The binder covered a largely nonpolar patch on 5-formyltetrahydrofolate cyclo-ligase from Leptospira. The patch joined a leucine-rich helix near the N terminus to a short helix and loop much later in the chain, with glutamates along one edge. The binder was a nanobody of 112 residues, numbered sequentially rather than by an antibody scheme. All structures and binding effects described here were computed and would need to be confirmed by experiment.

Target sequence: MKLQSRNALRTLLTLLEEREKKDLAILEFLKEITFDARKIIAYSPDKWEVKVDPKVLGWEHSGKEIYFPRIQDEKLEFILPEAWESGPFGILEPKGTKTLNFKDAEWIIVPALGYDQLGYRLGRGGGFYDRTLFEMDFTKLIGLTYEELFPASFAKEDHDIRVGTIVTEKKIYQIV

Starting nanobody sequence: EVQLVESGGGLVQAGGSLRLSCVASGITIGSRPMAWYRQPPGNERDWVATILGGGTLYADSVKGRFTVSRDNAKNTLYLQMNSLEPEDTATYYCWDFNNDIWGQGTLVTVSS

Each variant made one change to the best design so far. Changed residues belong to the binder, and the residues they touched belong to the target.

The first change, G55N, replaced a CDR2 glycine that only grazed the target's Leu15 and Glu17. With it in place, predicted binding was stronger than for the starting design. Asn55 lay against both residues and formed hydrogen bonds with the Leu15 backbone and with Glu17. The amide probably made use of polar partners that glycine could not reach, and it was carried forward.

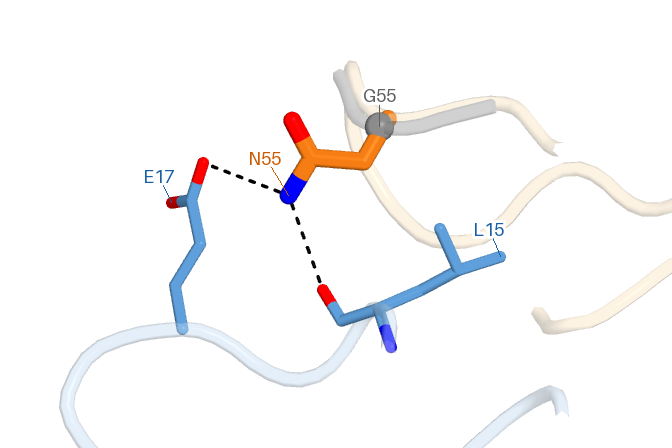
G55N beside the target's Leu15 and Glu17, with the old side chain in gray, the new one in orange and target residues in blue. Dashes in these pictures mark polar contacts in a single prediction; the text goes by what most predictions agree on, which may be fewer bonds.

N98L removed a CDR3 amide that hydrogen-bonded to the backbone of Glu148 and Pro151. In the prediction, this variant underperformed the best design so far. Leu98 touched Leu149 and made a backbone hydrogen bond to Ser153, while the binder's Phe97 lost contact with Leu149 and its Asp100 no longer rested against Ser153. A nonpolar contact was apparently poor compensation for the amide's bonds.

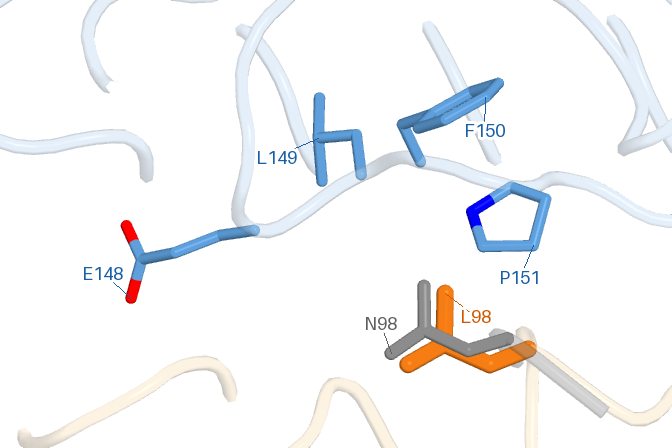
N98L with the target's Glu148, Leu149, Phe150 and Pro151.

F97I altered the CDR3 phenylalanine that sat among Leu9, Leu12, Leu149 and Ala152, spanning both segments of the patch. The variant was predicted to bind far worse. Ile97 reached only Leu12, and the binder's Thr50 lost its own contact with that leucine. The shorter, branched side chain probably left much of this hydrophobic site unfilled.

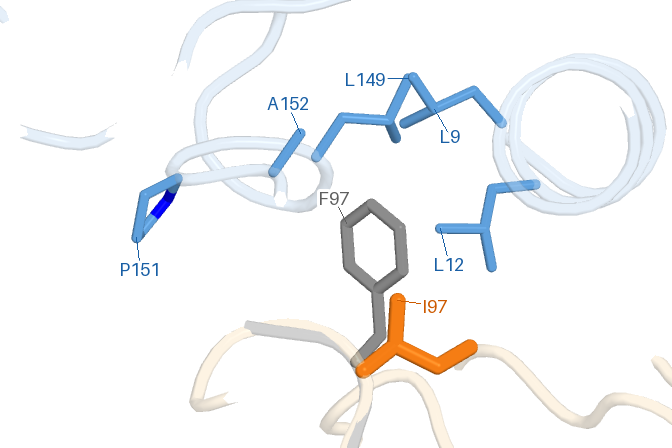
F97I among the target's Leu9, Leu12, Leu149, Pro151 and Ala152.

N99F changed a CDR3 residue that had only marginal contact with Ser153. Computed affinity was lower than for the best design so far. Phe99 likewise did little more than brush Ser153, so the contacts did not explain the result.

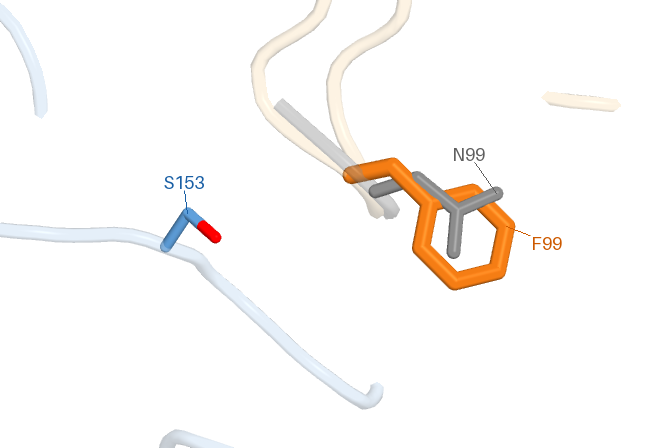
N99F near the target's Ser153.

N55R replaced the asparagine that touched Leu15 and Glu17 and hydrogen-bonded to both. The predicted effect on binding was a gain. Arg55 kept the bond to the Leu15 backbone, lay along Glu17 and formed a salt bridge with Glu148. Elsewhere in the binder, Trp47 gained contact with Thr11, Leu52 lost Leu16, and Asn98 lost its bond to the Glu148 backbone. The long, positive side chain probably helped by linking both segments of the target, and it was retained.

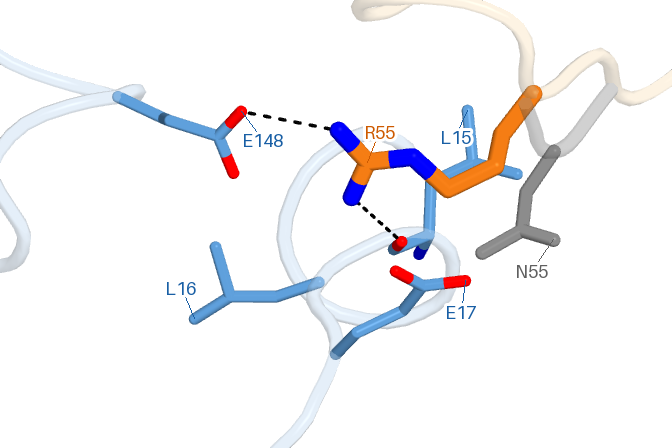
N55R with the target's Leu15, Leu16, Glu17 and Glu148.

N98L was then made in the Arg55 design, where Asn98 bonded only to the Pro151 backbone. It left the modelled hold on the target far looser. Leu98 again touched Leu149 and made a backbone bond to Ser153. The binder's Phe97 exchanged Leu149 for Ala8, and its Arg55 gained contact with Leu15. Leucine seemed both to forfeit a hydrogen bond and to compete with the neighboring ring for Leu149.

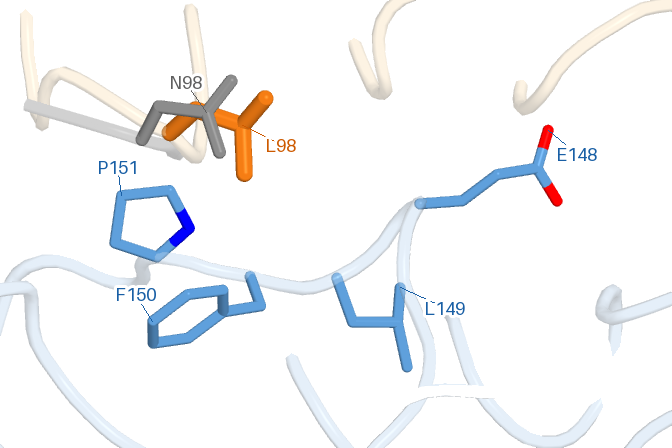
N98L in the Arg55 design, with the target's Glu148, Leu149, Phe150 and Pro151.

R55P removed the arginine that bonded to the Leu15 backbone, touched Glu17 and paired with Glu148. With proline there, predicted binding was much weaker. Pro55 rested against Leu15 and Glu17 without either polar interaction, while the binder's Leu52 regained Leu16 and its Asp100 lost Ser153. The missing hydrogen bond and salt bridge were the likely cause, although proline may also have constrained the loop.

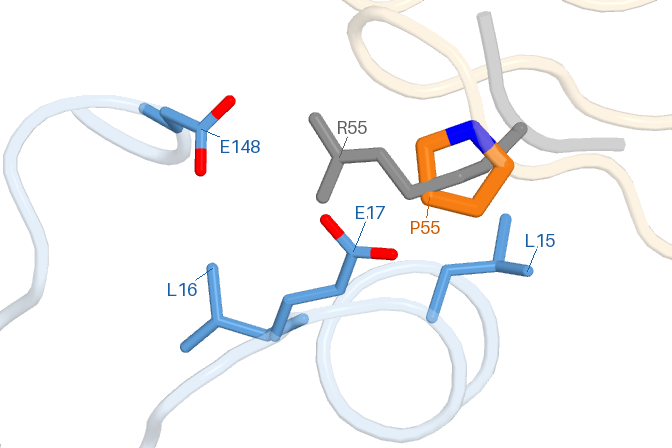
R55P with the target's Leu15, Leu16, Glu17 and Glu148.

R55K put a different positive side chain in place of the arginine linking Leu15 and Glu148. The variant fell short of the best design so far in computed binding. Lys55 touched Leu15 and Glu17, but formed its salt bridge with Glu17 and lacked the bond to the Leu15 backbone. The binder's Leu52 regained Leu16, and its Asp100 gained a hydrogen bond to Ser153. Charge alone appeared insufficient, perhaps because arginine's broad guanidinium group can serve separate partners more readily than a single amino group.

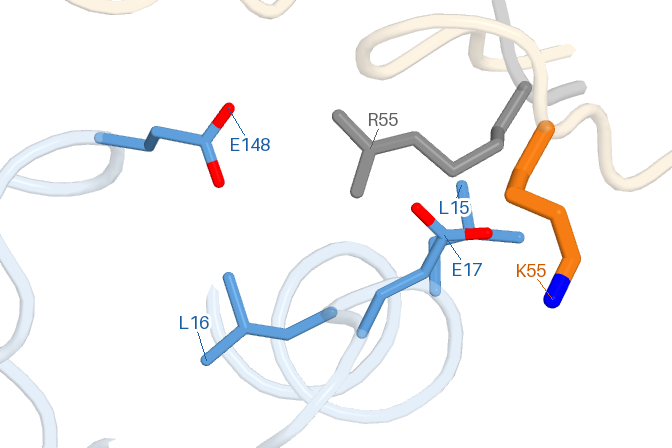
R55K with the target's Leu15, Leu16, Glu17 and Glu148.

F97L substituted leucine for the ring surrounded by Leu9, Leu12, Leu149 and Ala152. The prediction for this variant was far worse. Leu97 kept all of those neighbors and added a main-chain hydrogen bond with the Ser153 backbone, so the contacts alone did not account for the outcome. A flat aromatic ring may have filled the space more completely than either leucine or isoleucine.

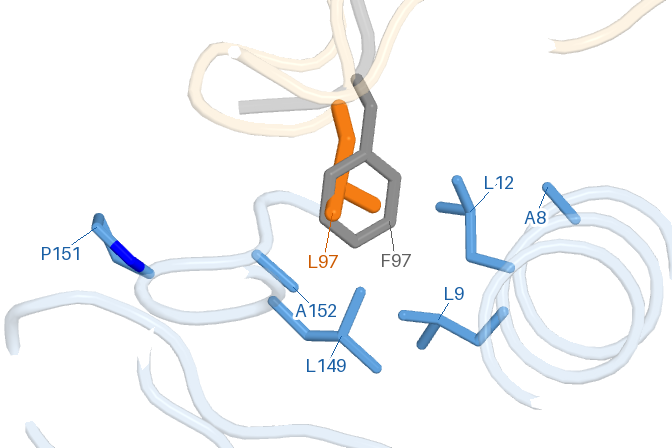
F97L among the target's Ala8, Leu9, Leu12, Leu149, Pro151 and Ala152.

R55W placed an indole where arginine had engaged the Leu15 backbone, Glu17 and Glu148. Expected affinity was far lower than for the best design so far. Trp55 lay against Leu15 and Glu17 and hydrogen-bonded to the latter, and the binder's Leu52 recovered Leu16. Bulk and a bond to Glu17 apparently could not replace the links to Glu148 and the Leu15 backbone.

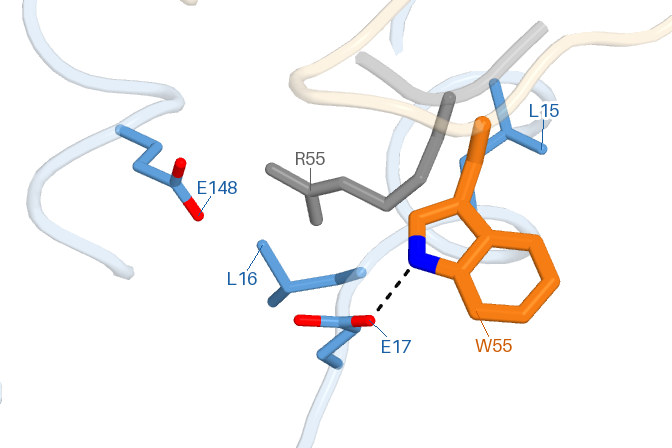
R55W with the target's Leu15, Leu16, Glu17 and Glu148.

F97W enlarged the ring that contacted Leu9, Leu12, Leu149 and Ala152. The computed result was a loss of binding strength. Trp97 kept Leu9, Leu12 and Ala152 and extended to Ser5 and Ala8, but exchanged its nonpolar contact with Leu149 for a hydrogen bond to that residue's backbone. The penalty was smaller than with the aliphatic replacements, suggesting that the site preferred an aromatic ring but fitted phenylalanine best.

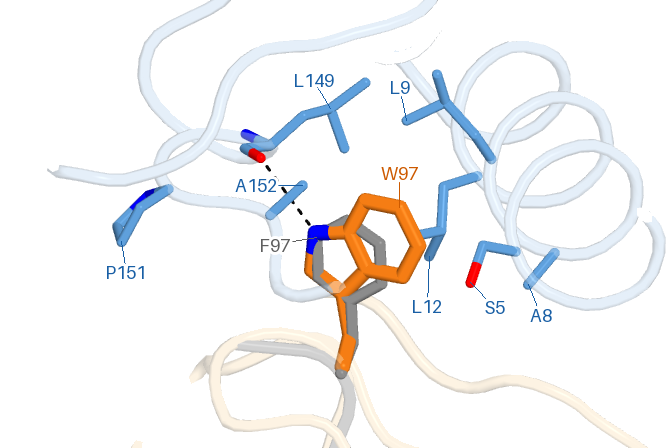
F97W among the target's Ser5, Ala8, Leu9, Leu12, Leu149, Pro151 and Ala152.

N98D converted the amide bonded to the Pro151 backbone into a carboxylate. The predicted grip on the target was far looser, and the variant could not be placed on it with confidence, so its contacts were unknown. Proline's backbone offers only a carbonyl acceptor, to which asparagine can donate a hydrogen bond and charged aspartate cannot. The lack of a side-chain donor could explain the results for both aspartate and leucine.

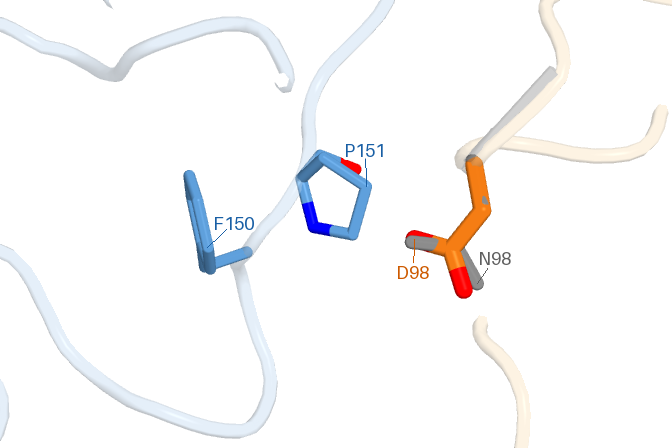
N98D laid onto the earlier design's pose, with the target's Phe150 and Pro151.

R55Y exchanged the arginine spanning Leu15, Glu17 and Glu148 for tyrosine. With this change, modelled binding was much weaker than for the best design so far. Tyr55 touched only Glu17, although the binder's Leu52 regained Leu16. As with tryptophan, the neutral ring probably suffered from losing both the salt bridge and the bond to the target's backbone.

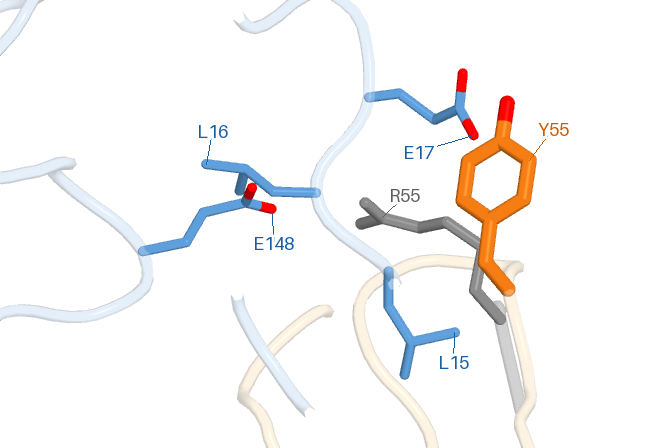
R55Y with the target's Leu15, Leu16, Glu17 and Glu148.

D100N neutralized a CDR3 aspartate that rested against Ser153. The variant roughly matched the best design so far in predicted binding. Asn100 kept the same contact, suggesting that the charge mattered little here. Asp100 was left in place.

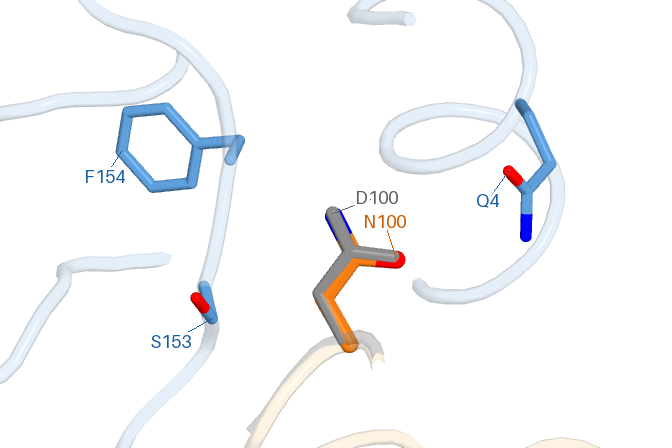
D100N with the target's Gln4, Ser153 and Phe154.

L57A shortened a CDR2 leucine that lay against Thr11 and Leu15. This variant was predicted to bind better. Ala57 touched only Leu15, and the binder's Thr50 lost its contact with that residue, so the contacts offered no direct explanation. The smaller side chain may have relieved crowding against the helix. The change was carried forward.

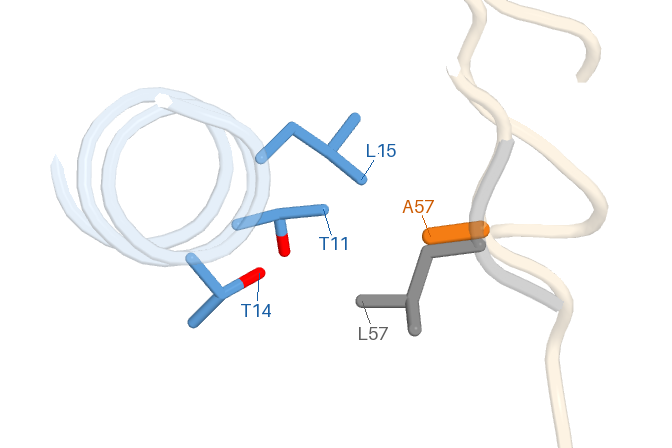
L57A beside the target's Thr11, Thr14 and Leu15.

R55Y was next made in the Ala57 design, where Arg55 touched Leu15 and Glu17, bonded to the Leu15 backbone and paired with Glu148. Computed affinity was far lower. Tyr55 contacted Leu15 and Glu17 and hydrogen-bonded to Glu17. In the binder, Leu52 regained Leu16, Asn98 recovered its bond to the Glu148 backbone, and Trp102 lost contact with Gln4. The added contacts again seemed unable to make up for arginine's two polar links.

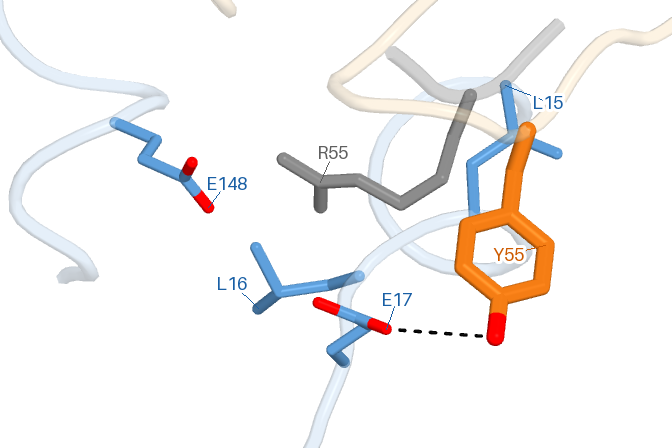
R55Y in the Ala57 design, with the target's Leu15, Leu16, Glu17 and Glu148.

D100N was also made in the Ala57 design, where Asp100 still lay against Ser153. The prediction showed essentially no change in binding. Asn100 preserved that contact, again consistent with a position indifferent to the choice of acid or amide, and the change was not adopted.

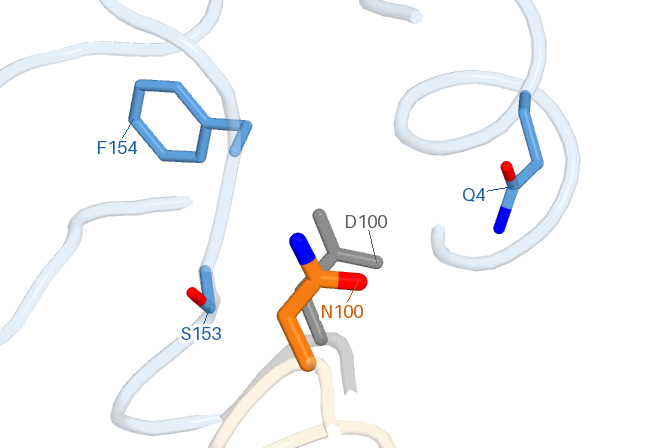
D100N in the Ala57 design, with the target's Gln4, Ser153 and Phe154.

The best design overall carried G55R, reached by way of asparagine, and L57A. It was predicted to bind far better than the starting nanobody, and its interface was modelled with confidence.

Final nanobody sequence: EVQLVESGGGLVQAGGSLRLSCVASGITIGSRPMAWYRQPPGNERDWVATILGGRTAYADSVKGRFTVSRDNAKNTLYLQMNSLEPEDTATYYCWDFNNDIWGQGTLVTVSS

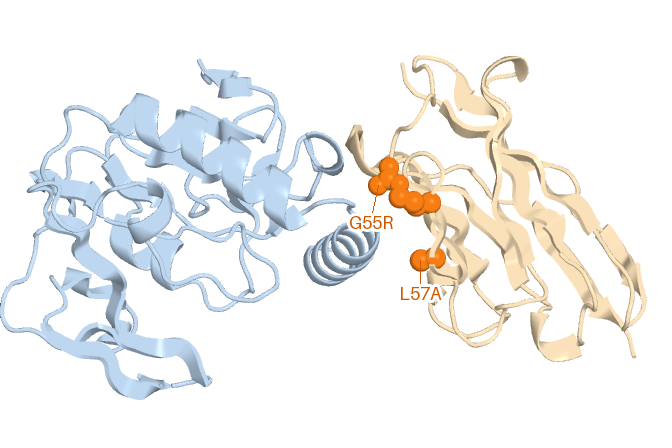
The final complex, with the target in pale blue, the binder in pale orange and the side chains that differ from the start as orange spheres.

Taken together, the predictions favored a nonpolar center flanked by precisely placed hydrogen-bond donors. The binder needed phenylalanine at position 97 to fill the site among the target's Leu9, Leu12, Leu149 and Ala152. Position 55 did best with arginine, which joined the Leu15 backbone to Glu148, and position 98 with asparagine, which bonded to the Pro151 backbone. Alanine was preferred to leucine at position 57, while position 100 accepted aspartate or asparagine. The binder's Pro33, Trp47, Thr50, Leu52 and Trp95 covered the target's helix from Ala8 to Leu15, and its Tyr37 and Trp102 met Gln4, but none of these was varied.

The predictions argued against aliphatic residues or tryptophan at binder position 97, lysine, proline or large aromatics at 55, leucine or aspartate at 98, and phenylalanine at 99. On this surface they rewarded side-chain fit and particular polar partners over added bulk.